# Designing a nanobody against a DUF732 domain-containing protein

The target was a DUF732 domain-containing protein from Mycobacteriaceae.

Target sequence: MKVMGAGFAALGGILFAFAPAANAETIDELLVDSPFARERPIVSGLKDQGYGYLDYEIVNMAWDRTCWLFGGAHGASEIAVNDAKRELADLRFTPAEADAIIGIALDVHGQRGIESCP

Starting nanobody, numbered sequentially rather than by an antibody scheme: QVQLVESGGGSVQAGGSLRLSCAASGSIFIFYRMGWYRQAPGKQRELVAAIYRNGYTEYADFVKGRFTISRDNAKNTVYLQMNSLKPEDTAVYYCKAFNPTRLGGPEFYRYWGQGTQVTVSS

All structures and effects described here were predicted by computation, and none was measured in an experiment.

## P to L at position 100

In CDR3, the binder's P100 lay against the target's helical M61. The binder with leucine was predicted to be a far weaker hit than the starting design, which remained the reference. L100 still touched M61, so the contacts did not explain the drop; proline's rigid ring may have helped shape the loop.

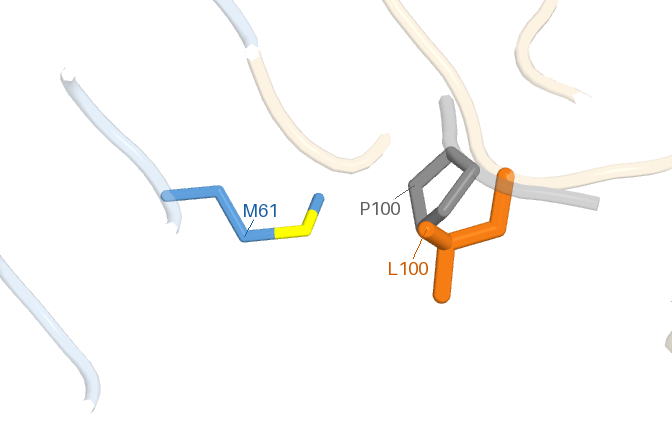
P to L at position 100 beside target M61, with the old side chain gray, the new one orange and target residues blue. These views use one predicted model apiece and draw its polar contacts as dashes; the text follows the consensus of the predictions, so the two can differ.

## Y to D at position 32, Y to N at 52

The binder's Y32 (CDR1) rested on target M61 and hydrogen-bonded to D64. Its Y52 (CDR2) hydrogen-bonded to target R38 and N60 and touched P118. The variant was predicted to be strongly affinity-lowering, and no reliable binding mode emerged. Both replacements were shorter, and an aspartate near target D64 could have added repulsion.

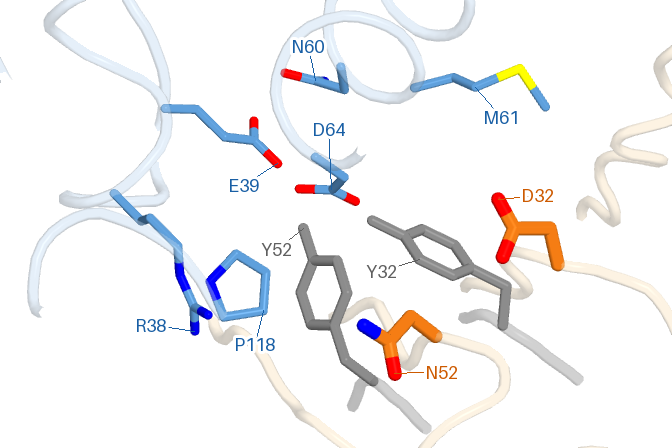
Y to D at 32 and Y to N at 52, with target R38, N60, M61, D64 and P118.

## F to M at position 98, G to H at 105

In CDR3, F98 leaned on target E57, while G105 only grazed target R92. If both substitutions were made, modelling suggested, binding would be badly compromised. The binder's placement became uncertain, perhaps through loss of the flat ring or of glycine's backbone freedom.

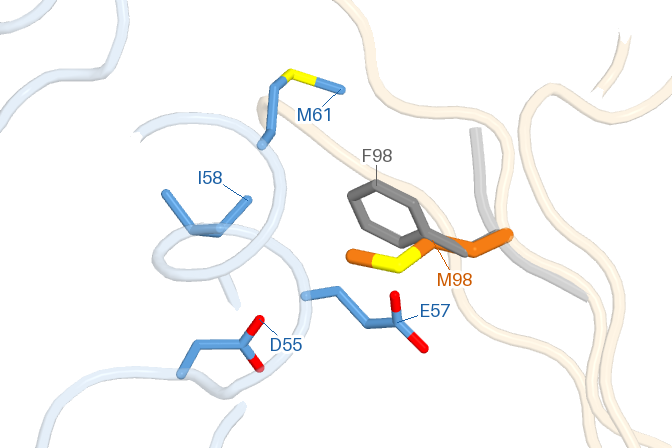
F to M at 98, with target D55, E57, I58 and M61.

## F to S at position 29

The binder's F29, in CDR1, had no lasting contact with the target. The serine variant was a stronger predicted hit and became the reference. S29 made no steady contact either, but the binder's Y56 gained one with target C117. The benefit was presumably indirect, possibly a change in how CDR1 settled.

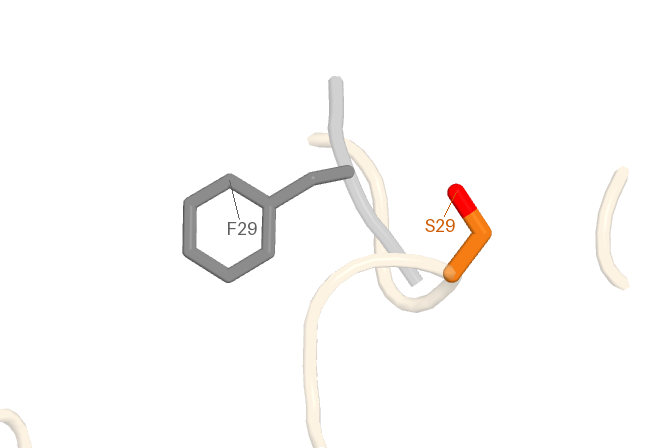
F to S at 29, with no target residue near enough to draw.

## Y to T at position 32

The binder's Y32 still engaged target M61 and D64. Threonine was computed to be sharply affinity-lowering, leaving no dependable pose. This substitution stood alone, and suggested that a short side chain could not both cover the methionine and bring a hydroxyl to the aspartate.

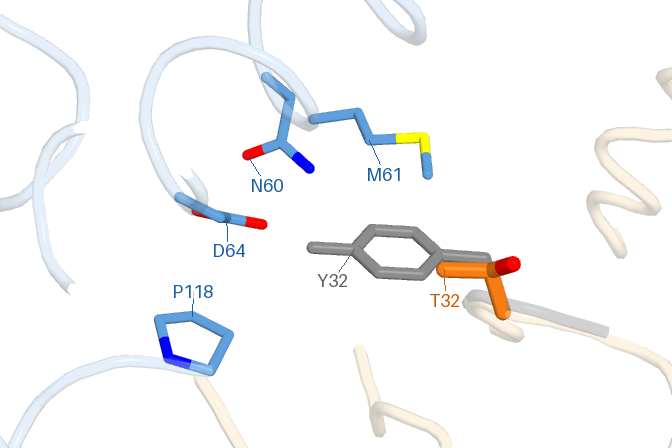
Y to T at 32, with target N60, M61, D64 and P118.

## K to A at position 96

At the base of CDR3, K96 formed salt bridges with target E25 and E57 and lay against the latter. With alanine, predicted binding was severely compromised, and the complex could not be modelled with confidence. Removing the lysine probably left two acidic groups without a shared countercharge.

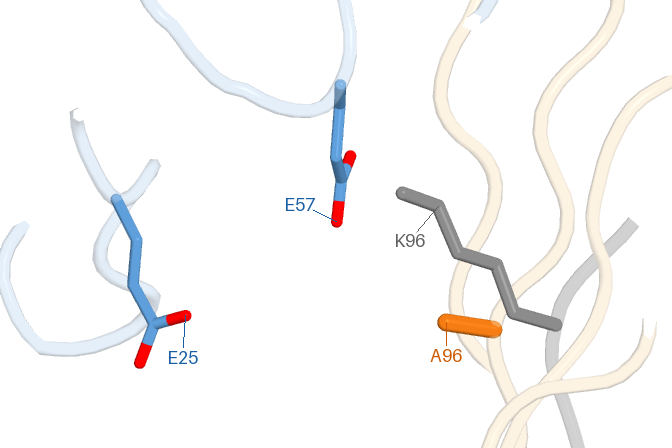
K to A at 96, with target E25 and E57.

## P to L at position 100, with S29 present

In the reference carrying S29, the binder's P100 again touched target M61. Leucine gave a weaker predicted hit. It kept that contact, but the pose shifted: binder R45 met target N23 and binder F108 met target L91, while binder Y56 lost target C117. Two backgrounds now suggested that proline offered more than a hydrophobic surface.

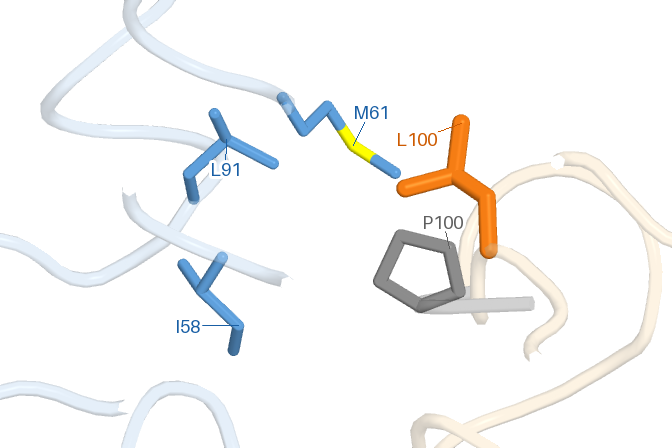
P to L at 100, with target I58, M61 and L91.

## Y to L at position 52, N to F at 54, F to Y at 98, R to T at 110

The binder's Y52 engaged target R38, N60 and P118, and its N54 brushed C117 and P118. In CDR3, F98 touched target E57, while R110 touched target A24 and paired with D55. The variant was modelled as heavily affinity-lowering, without a credible pose. Lost hydrogen bonds and a lost salt bridge were plausible causes, though none was isolated.

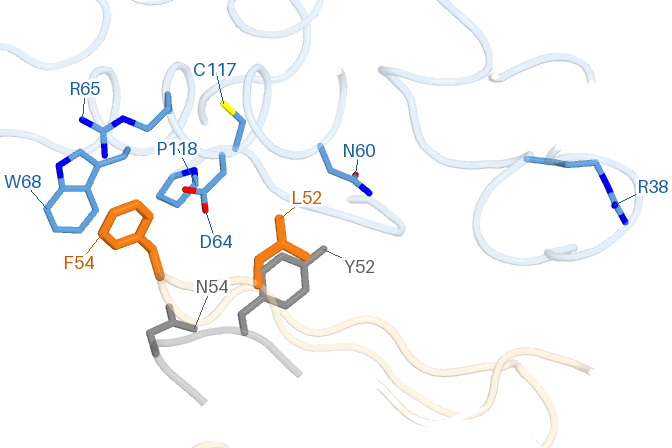
Y to L at 52 and N to F at 54, with target R38, N60, C117 and P118.

## Y to H at position 32, R to H at 33, E to Y at 58, L to W at 103

Beside the binder's Y32, with its M61 and D64 contacts, R33 bridged target E39 and E57 and lay on target Y56. Binder E58 (CDR2) touched target F36 and paired with R38, close to the like-charged E39. Binder L103 (CDR3) had no regular partner. These substitutions would probably compromise binding greatly, according to the prediction. No clear pose remained, perhaps because mostly neutral histidine and tyrosine could not replace the salt bridges.

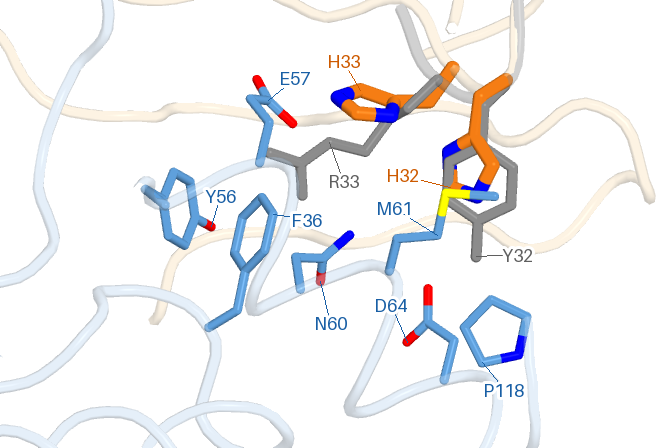
Y to H at 32 and R to H at 33, with target Y56, E57, M61 and D64.

## Y to T at position 52, N to T at 54, F to S at 98, L to D at 103

The binder's Y52 reached target R38, N60 and P118, N54 skimmed the target's C-terminus, F98 met target E57, and L103 lacked a stable contact. This binder was a much weaker computed hit, with no trustworthy placement. Shrinking two aromatic residues may have left gaps in the interface.

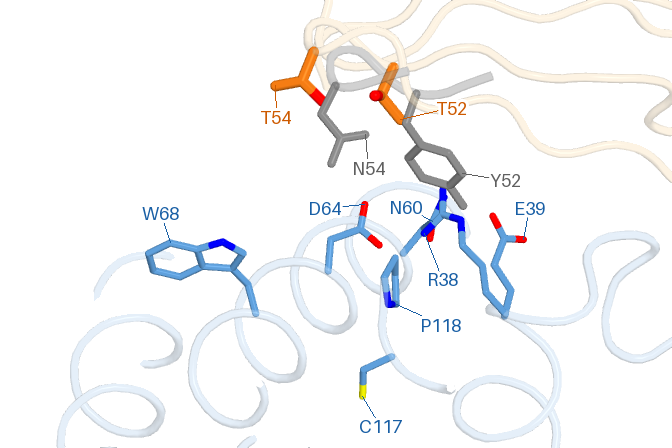
Y to T at 52 and N to T at 54, with target R38, N60, C117 and P118.

## Y to F at position 52, L to E at 103

The binder's Y52 hydrogen-bonded to target R38 and N60, whereas L103 held no persistent contact. The pair was predicted to be strongly affinity-lowering, and the pose became unreliable. Phenylalanine lacks the hydroxyl, hinting that position 52 needed a polar tip, but the added negative charge at 103 could also have been responsible.

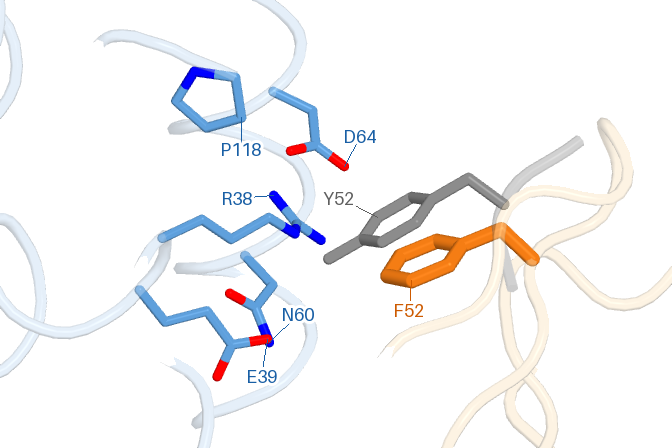
Y to F at 52, with target R38, N60 and P118.

## E to Y at position 58, P to G at 100, L to F at 103, F to N at 108

Binder E58 contacted target F36 and R38. In CDR3, P100 and F108 rested on target M61 and I58 respectively, and L103 had no steady partner. With these substitutions, modelled binding was badly compromised and no convincing complex formed. A looser loop, less hydrophobic cover and a missing salt bridge could all have contributed.

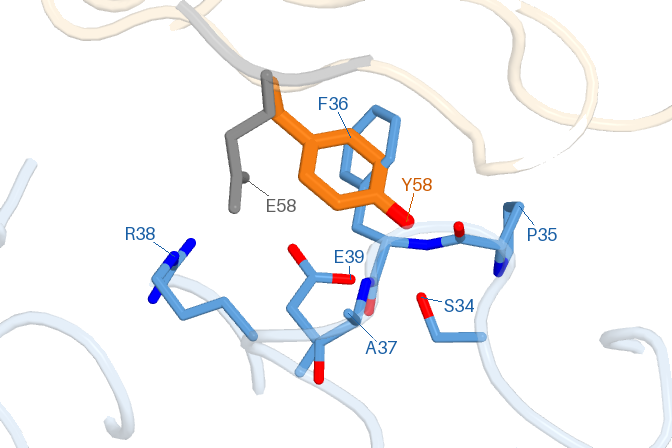
E to Y at 58, with target F36, R38 and E39.

## Y to W at position 56, E to T at 58, F to L at 98, L to K at 103

The binder's Y56 (CDR2) lay along target S116, C117 and P118, hydrogen-bonding to the S116 backbone. Binder E58 paired with target R38, F98 touched target E57, and L103 made no lasting contact. The variant was a far weaker predicted hit, with its position unresolved. Losing the salt bridge or the ring at 98 may have mattered, but the four effects could not be separated.

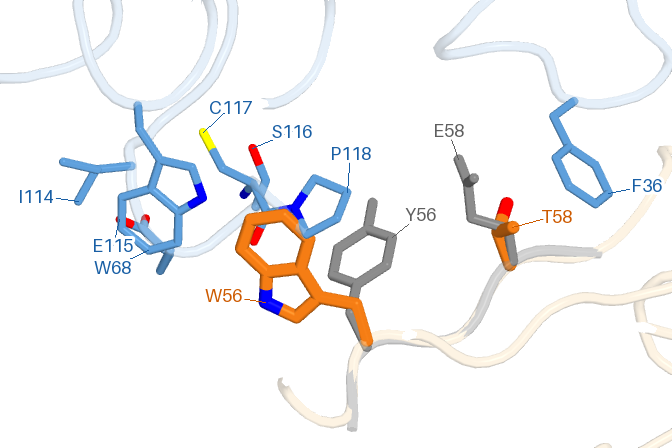
Y to W at 56 and E to T at 58, with target F36, S116, C117 and P118.

## Y to S at position 32

The binder's Y32 spanned target M61 and D64. Serine was computed to be severely affinity-lowering and gave no dependable pose. As with threonine, a hydroxyl apparently achieved little without the ring's reach and surface.

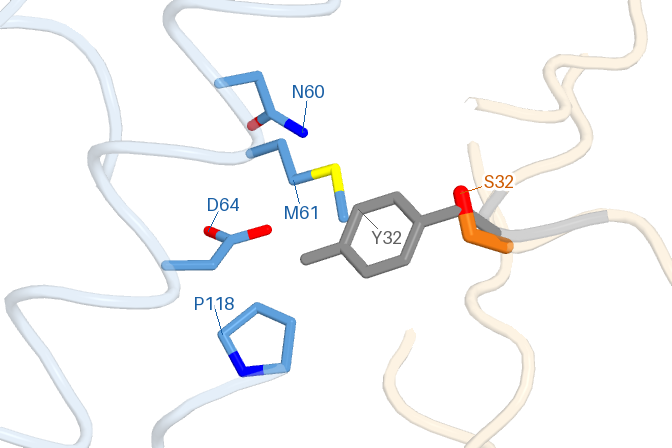
Y to S at 32, with target N60, M61, D64 and P118.

## Y to K at position 52, N to S at 54

The binder's Y52 bonded to target R38 and N60 and touched P118, while N54 grazed C117 and P118. With both substitutions, binding was predicted to improve, and this variant became the reference. K52 kept the N60 hydrogen bond and P118 contact and added a salt bridge to target D64; S54 only brushed P118. The new ion pair may have outweighed lysine's proximity to the positive R38, although serine's share was unknown.

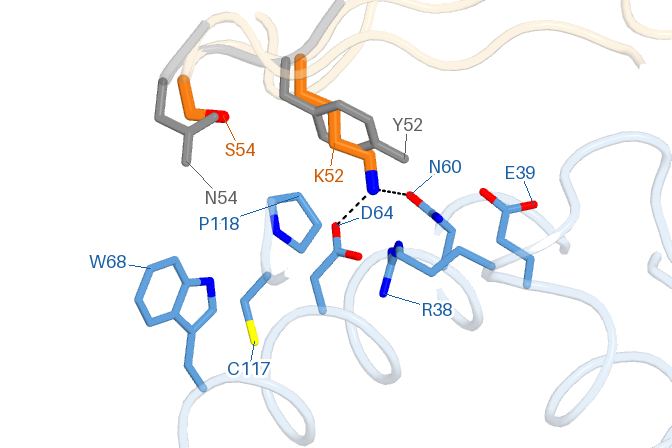
Y to K at 52 and N to S at 54, with target R38, N60, D64 and P118.

## Y to K at position 32, F to E at 98, L to R at 103, Y to E at 109

Binder Y32 held target M61 and D64, and F98 now touched both E57 and I58 of the target. L103 skimmed target R92, and Y109 (CDR3) had no consistent contact. This binder was a much weaker modelled hit and could not be placed reliably. Besides removing aromatic contacts, the substitutions risked repulsion between binder E98 and target E57, and between binder R103 and target R92.

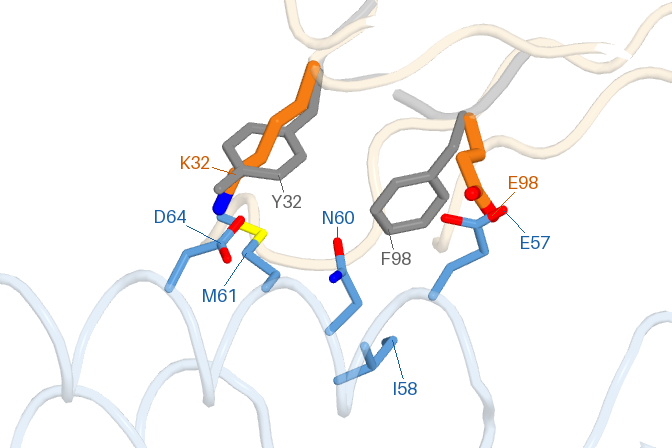
Y to K at 32 and F to E at 98, with target E57, I58, M61 and D64.

## Y to W at position 56, T to V at 101, P to V at 106, Y to L at 109

In this reference, binder Y56 touched only target P118, and the three CDR3 residues had no steady contacts. The variant was predicted to be affinity-enhancing and became the reference. W56 spread across target R38, S116, C117 and P118. V106 met target L91 and R92, with a backbone hydrogen bond to R92, and binder F108 also reached L91. V101 and L109 remained without stable partners.

Broader coverage at both sites probably helped, though no substitution was isolated. W56 had also appeared in a much poorer variant, so its value may have depended on its neighbors.

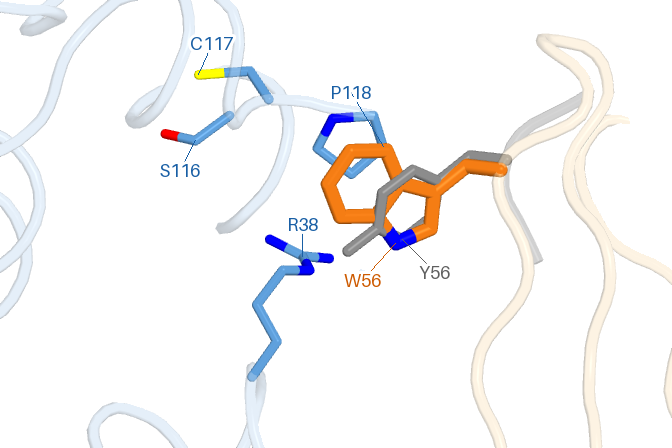
Y to W at 56, with target R38, S116, C117 and P118.

## What the predictions favored

The best design carried S29, K52, S54, W56, V101, V106 and L109. It had a confidently modelled interface and was predicted to bind far better than the starting nanobody.

Final sequence: QVQLVESGGGSVQAGGSLRLSCAASGSISIFYRMGWYRQAPGKQRELVAAIKRSGWTEYADFVKGRFTISRDNAKNTVYLQMNSLKPEDTAVYYCKAFNPVRLGGVEFLRYWGQGTQVTVSS

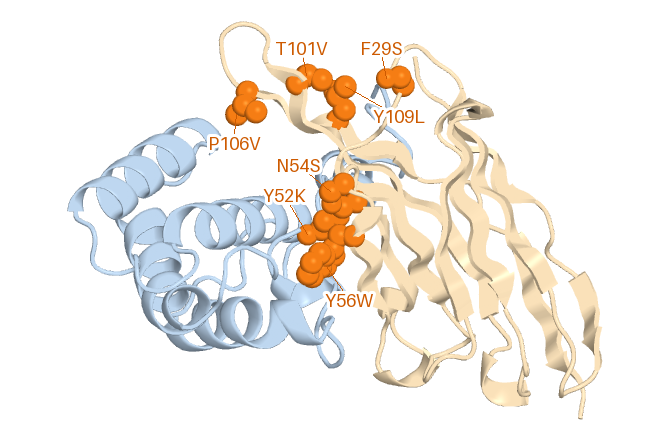
The final complex, with the target pale blue, the binder pale orange and the changed side chains as orange spheres.

The predictions favored complementary charges: binder R33 for target E39 and E57, K96 for E25 and E57, K52 for D64, R110 for D55, and E58 for R38. Around target I58 and M61, they favored the rings of binder Y32, F98, P100 and F108. Binder L47 and A50 covered target F36, while W56 at the target's C-terminus and V106 beside target L91 extended the interface.

The clearest things to avoid, each tested alone, were a small polar residue at binder position 32, alanine at 96 and leucine at 100. Every variant replacing E58, F98 or L103 also fared much worse, but always with other substitutions, so keeping those three was a more tentative preference.